# Designing a minibinder against microsomal glutathione S-transferase 1

How does a small protein grip a row of helices whose surface is mostly greasy but edged with polar and positively charged groups? That is the problem posed by this site on microsomal glutathione S-transferase 1, a membrane-bound detoxification enzyme. Every structure and binding outcome here is a computed prediction, and none is a measurement.

Target sequence: MADLTELMKNEVFMAFASYATIVLSKMMFMSTATAFYRLTRKVFANPEDCSSFGKGENAKKYLRTDERVERVRRAHLNDLENIVPFLGIGLLYSLSGPDLSTAILHFRLFVGARIYHTIAYLTPLPQPNRGLAFFLGYGVTLSMAYRLLKSRLYL

Starting binder sequence: GKLPTVIMHGIMQLFFLFPYLEGKNGAKITEAAIAKALAAKSVDEVAEIIKDGADELAADSTEYSDSDKKAAVESVKESVDAMVEAVKAQ

The two are predicted to dock like this:
Amino acid sequence: MADLTELMKNEVFMAFASYATIVLSKMMFMSTATAFYRLTRKVFANPEDCSSFGKGENAKKYLRTDERVERVRRAHLNDLENIVPFLGIGLLYSLSGPDLSTAILHFRLFVGARIYHTIAYLTPLPQPNRGLAFFLGYGVTLSMAYRLLKSRLYL
Amino acid sequence: GKLPTVIMHGIMQLFFLFPYLEGKNGAKITEAAIAKALAAKSVDEVAEIIKDGADELAADSTEYSDSDKKAAVESVKESVDAMVEAVKAQ
């Protein structure tokens, strides 16, 4: 069991922690953006949220969808699908003793790919910008998984 | 657009090439090529940068025969040229 003090001396782990913090903060921004757009565009998914902006049947008009809100929500779901595996596999990879330069390349590419994926999704940019950003991040995560399976697992 | 598409495709080509060639400096060479590609102004410039990066990775490799290195590098160069051709045809 790694002592926390010893983990903080591990350069690869500290690099992972830095990039994980960046990408988790980026993902938390998606929640903030959703709430901001719902309030400013008066677009709510739940009846109880509408009552602050009207009474009775007048409040029902705010129970609706907005393409910009739904686009942020779809991008946020895609973040959950891709960042969670990165956190798990990336943590294990960072502790498996990889070369520092190789590990940093993986972490930087993943974070950069996810940031660009959000830009491509929310702008929106034409395809294949979003698709390639997804595949780059996904491929980086699989590369770490492959390296773990090749060298460290009891299979 | 078209420029980021070629950049990302080229990054993917180098990212999966460097571990195959098993050179000591593969990650550093790849990162340097990515930095140059991000600063590039045209799809043709990106293609040249990626091809030069593939050659540098091959030269850094001590684990493969010259024919194996040539085949891997040529495959990357062909793929980059195909992507540039595809985006120009759009």

The binder meets the target with its first two helices. It is 90 residues long, and every residue named below with a higher number is the target's. Each mutant is built from, and compared with, the best design so far, called the incumbent.

## 1. M12I/M83Q/A89S

Binder Met12, in helix 1, rests on target Leu136, while Met83 and Ala89 in helix 4 make no lasting contact. What does a branched side chain at 12 do, alongside two polar substitutions?

The mutant is predicted to bind better and becomes the incumbent. Ile12 touches Leu132 and Phe135 as well as Leu136. Thr5 gains a hydrogen bond to Asn129, and Phe18 reaches Thr102. Broader hydrophobic packing is the likely reason, though Ile12 is not tested alone.

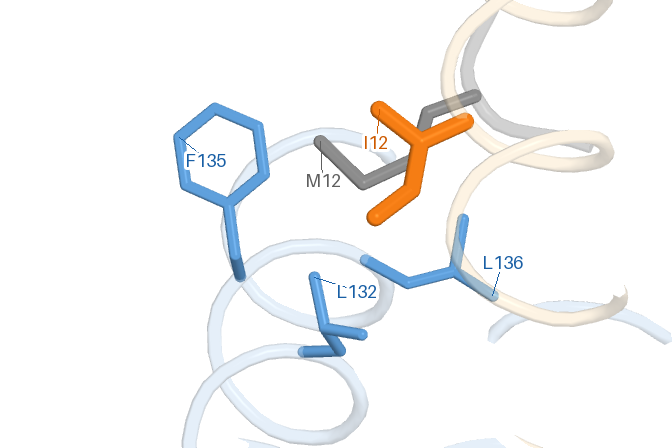
M12I beside target Leu132, Phe135 and Leu136, with the old side chain gray, the new one orange and target residues blue. The close-ups each come from a single predicted structure, whose polar contacts are dashed; some don't hold up in repeat predictions, and the text doesn't count them.

## 2. P4I/T5W

Pro4 grazes Tyr116 and Asn129, while Thr5 lies against Pro128 and hydrogen-bonds to Asn129. How does the start of helix 1 take larger, greasier residues?

Predicted binding is worse. Ile4 packs against Tyr116 and Trp5 keeps Pro128, but the hydrogen bond goes, as does Met8's contact with Leu136. Those losses may outweigh the added packing.

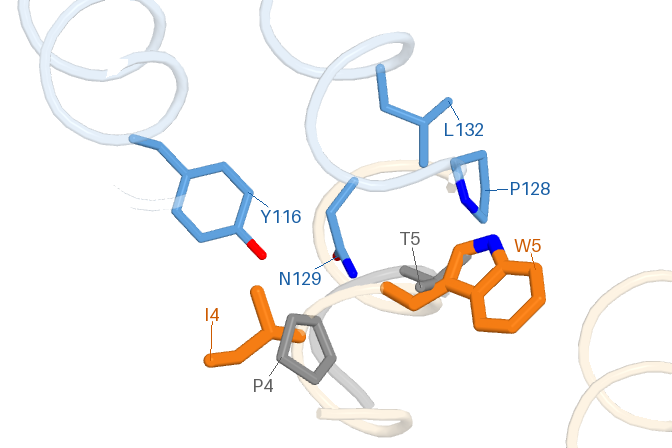
P4I/T5W near target Tyr116, Pro128, Asn129 and Leu132.

## 3. P19A/E31L/I34F

Pro19 brushes Arg147. In helix 2, Glu31 lies on Leu105 and forms a salt bridge with Arg108, and Ile34 skims Leu105 and Leu109. Can nonpolar substitutions serve at all three?

This mutant is predicted to bind far worse, with no reliable placement on the target. Leucine cannot pair with Arg108, which is one possible cause among the three changes.

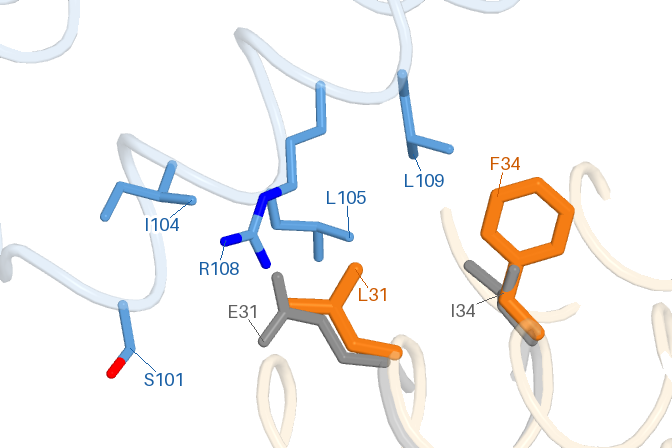
E31L/I34F overlaid on the incumbent's pose, near target Leu105, Arg108 and Leu109.

## 4. F18W

Phe18, in helix 1, sits against Thr102 and Leu105. What happens with a larger ring?

The model predicts far worse binding and cannot settle on a complex. Tryptophan may be too bulky for this spot.

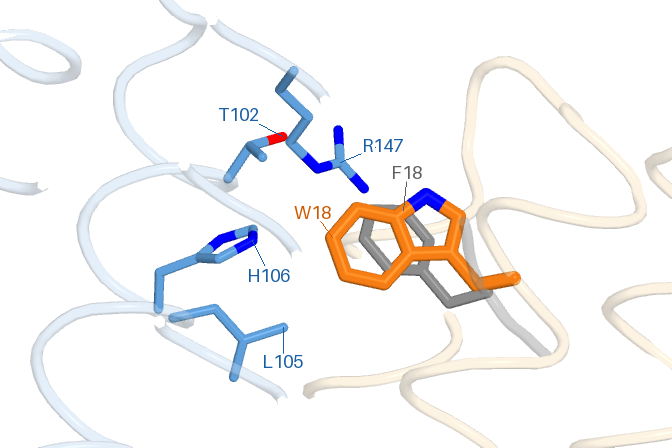
F18W near target Thr102, Leu105, His106 and Arg147.

## 5. H9I/P19Y

In helix 1, His9 only just reaches Leu132, and Pro19 only just reaches Arg147. What do isoleucine and tyrosine make of these marginal contacts?

Binding is predicted to be far worse. Tyrosine might crowd the target, but without a trustworthy structure neither substitution can be singled out.

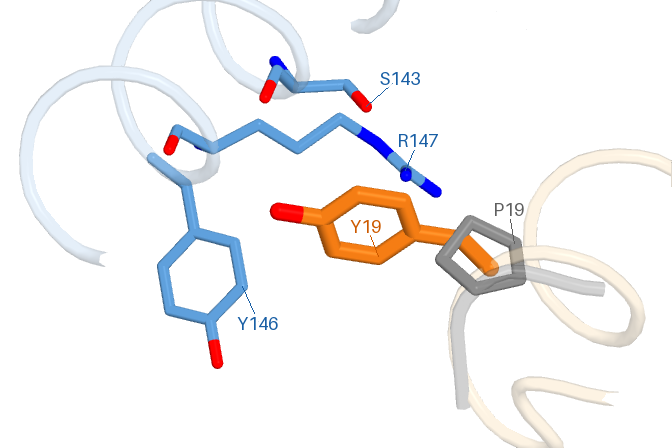
P19Y overlaid on the incumbent's pose, near target Ser143, Tyr146 and Arg147.

## 6. E31A

Glu31 touches Leu105 and pairs with Arg108. What if it is trimmed to helix-friendly alanine?

The mutant is predicted to bind far worse and finds no dependable pose. This lone substitution suggests that glutamate's charge, its reach, or both help anchor helix 2.

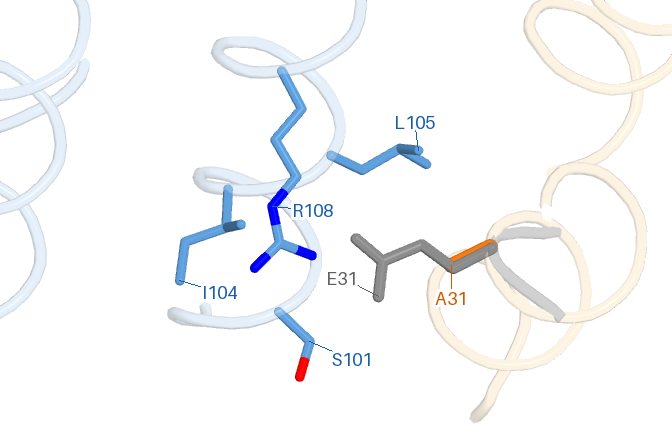
E31A overlaid on the incumbent's pose, near target Ser101, Ile104, Leu105 and Arg108.

## 7. T5L/E22A/E31K

Thr5 hydrogen-bonds to Asn129, Glu22 in the loop after helix 1 pairs with Lys150, and Glu31 pairs with Arg108. How does the binder fare with these polar links altered?

It is predicted to bind far worse, and its position is uncertain. None of the new side chains can make the old link, and Lys31 would face a like charge, so several causes are plausible.

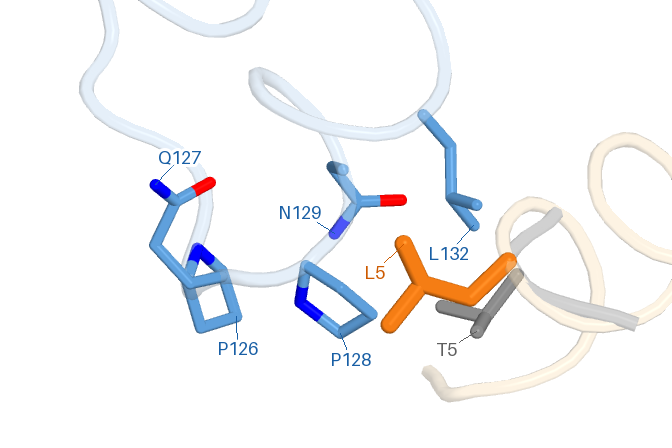
T5L overlaid on the incumbent's pose, near target Pro128, Asn129 and Leu132.

## 8. M8K/F18Y/K28I

Met8, in helix 1, nestles among Tyr116, Leu132, Ala133 and Leu136. Phe18 meets Thr102 and Leu105, and Lys28 in helix 2 grazes Ser101. What follows from redistributing polarity here?

Far worse binding is predicted, with no convincing complex. Burying lysine in Met8's greasy niche is probably costly, though the other substitutions may contribute.

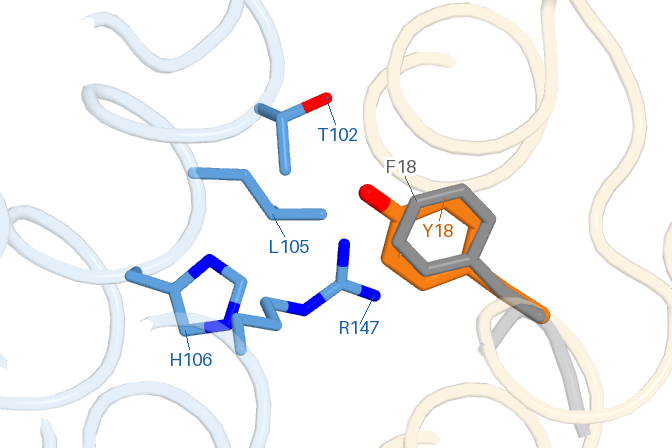
F18Y overlaid on the incumbent's pose, near target Thr102, Leu105, His106 and Arg147.

## 9. I11W/F16D

On helix 1, Ile11 contacts Leu136 and Phe16 covers Gly139. How do a big ring and an acid suit these places?

The mutant is predicted to bind far worse and cannot be placed reliably. Tryptophan could be too large, or aspartate too polar for this surface.

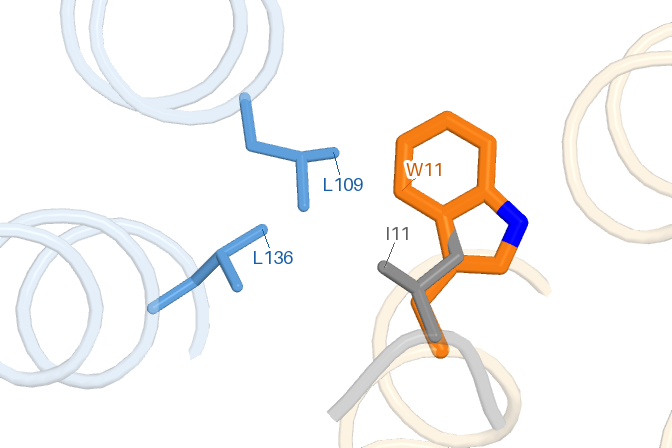
I11W overlaid on the incumbent's pose, near target Leu109 and Leu136.

## 10. F15N

Phe15, in helix 1, lies among Leu105, His106, Leu109, Val140 and Ser143. Can a small amide take its place?

Predicted binding becomes far worse, and no clear pose emerges. The ring spans two target helices, and asparagine probably leaves that largely hydrophobic space unfilled.

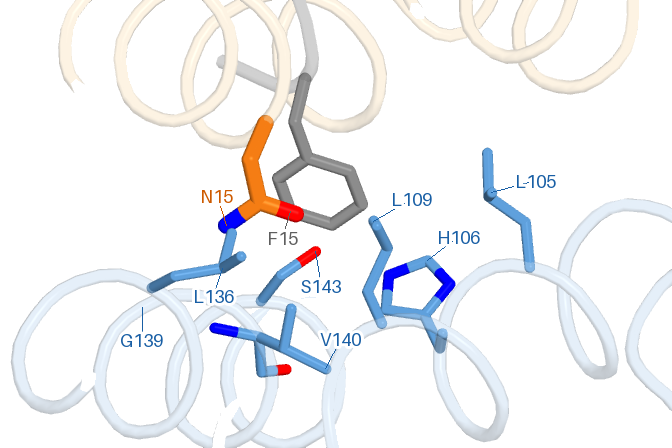
F15N among target Leu105, His106, Leu109, Val140 and Ser143.

## 11. E31R

Glu31 lies across Leu105 to meet Arg108. What about a long side chain of opposite charge?

This mutant, too, is predicted to bind far worse, with its placement unresolved. Repulsion from Arg108 is plausible, although the alanine result suggests that losing the glutamate is damaging enough.

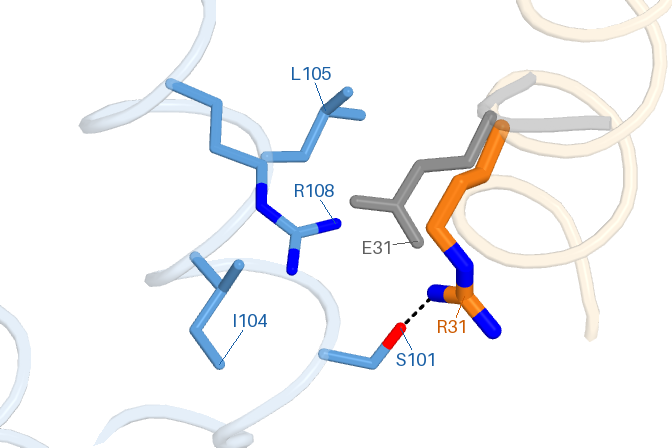
E31R near target Ser101, Ile104, Leu105 and Arg108.

## 12. T30I

Thr30, in helix 2, leans on Leu105. What does exchanging its hydroxyl for hydrocarbon do?

The mutant is predicted to bind better and takes over as incumbent. Ile30 touches the same leucine, so the gain probably comes from a better nonpolar match, or from isoleucine's greater ease in a helix.

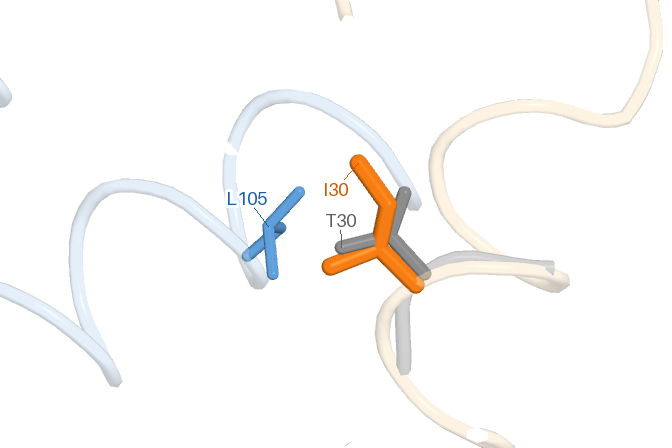
T30I beside target Leu105.

## 13. P4Q/E22D/S67E

Pro4 skims Tyr116 and Asn129, Glu22 now pairs with Arg147, and Ser67 in helix 4 has no steady partner. What comes of an amide, a shorter acid and an added charge?

The prediction is for worse binding. Gln4 hydrogen-bonds to Tyr116, Phe15 reaches Gly139, and Phe18 reaches Leu142 and Ser143. However, Asp22 makes no salt bridge, Thr5 loses its hydrogen bond, and Met8 leaves Ala133 and Leu136. Helix 1 may have shifted into a poorer fit.

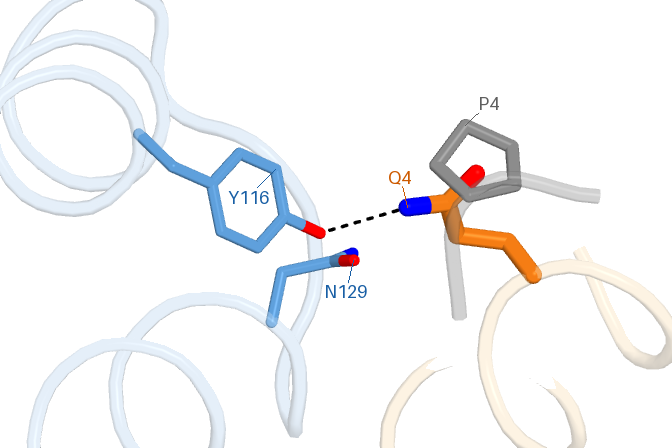
P4Q near target Tyr116 and Asn129.

## 14. M8F/F16L/F18L

Met8 fills its niche by Tyr116, Phe16 lies on Phe135 and Gly139, and Phe18 on Thr102 and Leu105. Does it matter which hydrophobic residues sit here?

The mutant is predicted to bind about as well, and the incumbent stays. Phe8 keeps Tyr116 and Leu136, Leu16 loses steady contact, and Leu18 only brushes Leu105 and Arg147. Pro4 settles on Tyr116 and Lys28 on Ser101. These positions seem to allow some nonpolar variety, though gains and losses may be cancelling.

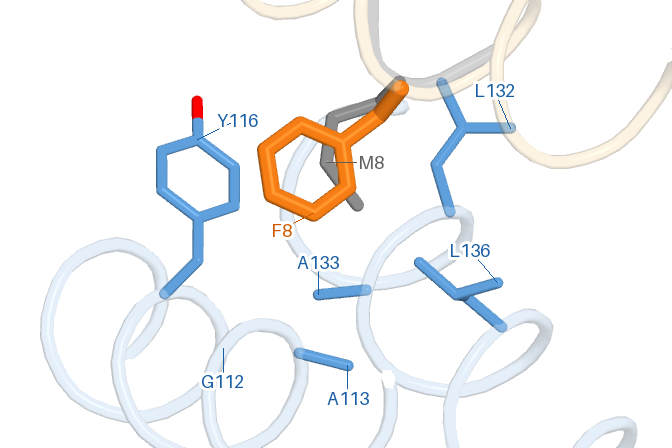
M8F near target Tyr116, Leu132, Ala133 and Leu136.

## 15. P19N/T62S

Pro19 has only a glancing contact with Arg147, and Thr62, in a loop, has no steady partner. What do asparagine and serine bring?

Binding is predicted to be better, making this the new incumbent. Asn19 hydrogen-bonds to Ser143 and Arg147, while Ser62 stays out of contact. Glu22 switches to Lys150, Pro4 and Ile11 gain Tyr116 and Leu109 respectively, and Phe16 leaves Gly139. The new hydrogen bonds are the likeliest cause, although the two substitutions are not separated.

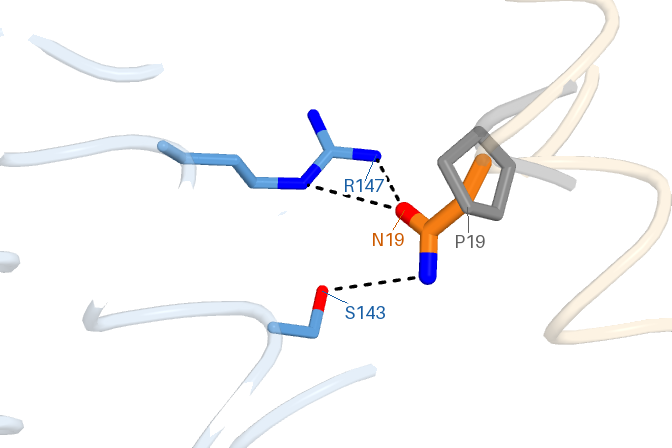
P19N beside target Ser143 and Arg147.

## 16. I34P

Ile34 makes only light contact with Leu105 and Leu109. How does proline behave in its place?

The mutant is predicted to bind far worse. Pro34 has no steady partner and Lys28 loses Ser101, although His9 gains Leu132. These small changes hardly explain the drop; proline probably distorts helix 2.

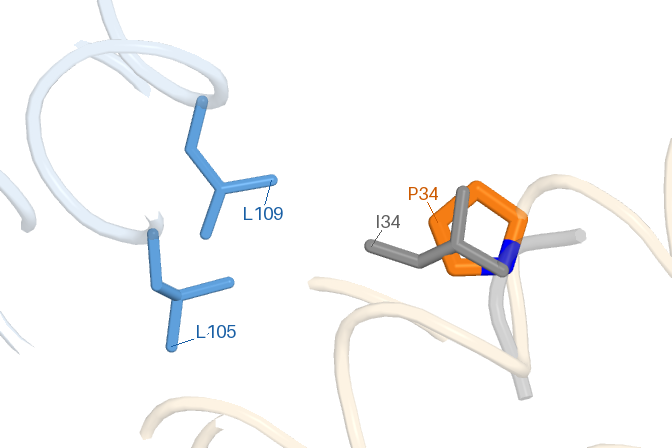
I34P near target Leu105 and Leu109.

## 17. I12L/A27F/E31D

Ile12 touches Leu132, Phe135 and Leu136. Ala27, in helix 2, fits against Ser101, Thr102 and Leu105, and Glu31 meets Leu105 and Arg108. What happens when shapes change but charge is kept?

Far worse binding is predicted. Asp31 keeps the salt bridge but leaves Leu105, Leu12 loses Leu132, and Phe27 loses Thr102. His9 gains Leu132, but Ile11, Phe15 and Phe16 each shed packing. A bulky Phe27 may pry the surfaces apart, or aspartate may be too short. The salt bridge alone does not preserve the fit.

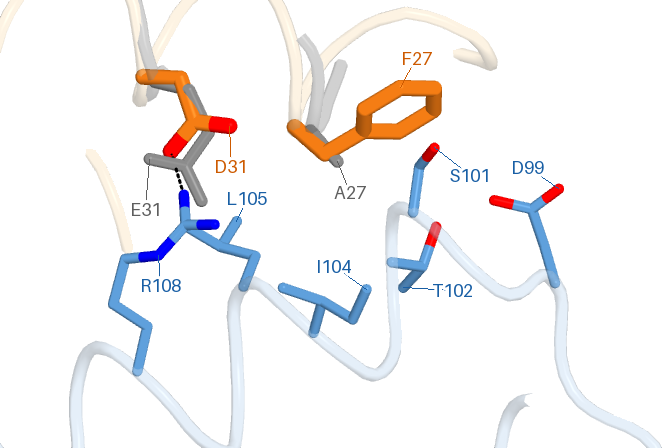
A27F/E31D near target Ser101, Thr102, Leu105 and Arg108.

## What the predictions favor

The best design is mutant 15, which carries M12I/T30I/P19N/T62S/M83Q/A89S. It is predicted to bind far better than the start, with a confidently modelled interface.

Final binder sequence: GKLPTVIMHGIIQLFFLFNYLEGKNGAKIIEAAIAKALAAKSVDEVAEIIKDGADELAADSSEYSDSDKKAAVESVKESVDAQVEAVKSQ

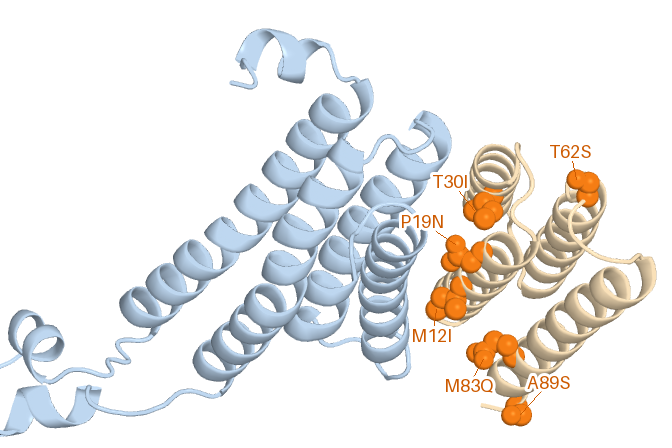
The final complex, with the target pale blue, the binder pale orange and side chains that differ from the start as orange spheres.

The predictions favor a hydrophobic face on binder helix 1. Phe15 spans target Leu105, Leu109 and Val140, while Met8, Ile11 and Ile12 cover the patch around Leu132 and Leu136. Positions 8, 16 and 18 appear to accept some other nonpolar residues. On helix 2, Ile30 and a small Ala27 sit against Leu105.

Around this core, the favored polar pairs are binder Thr5 with Asn129, Asn19 with Ser143 and Arg147, Glu22 with Lys150, and Glu31 with Arg108. The last has the firmest support, since every mutant that replaces it is predicted to bind far worse.

The clearest things to avoid are removing or reversing the charge at 31, a small polar residue at 15, tryptophan at 18 and proline at 34. Charges at 8 or 16 and extra bulk at 5, 11, 19 or 27 also look unfavorable, but that evidence comes only from combined substitutions.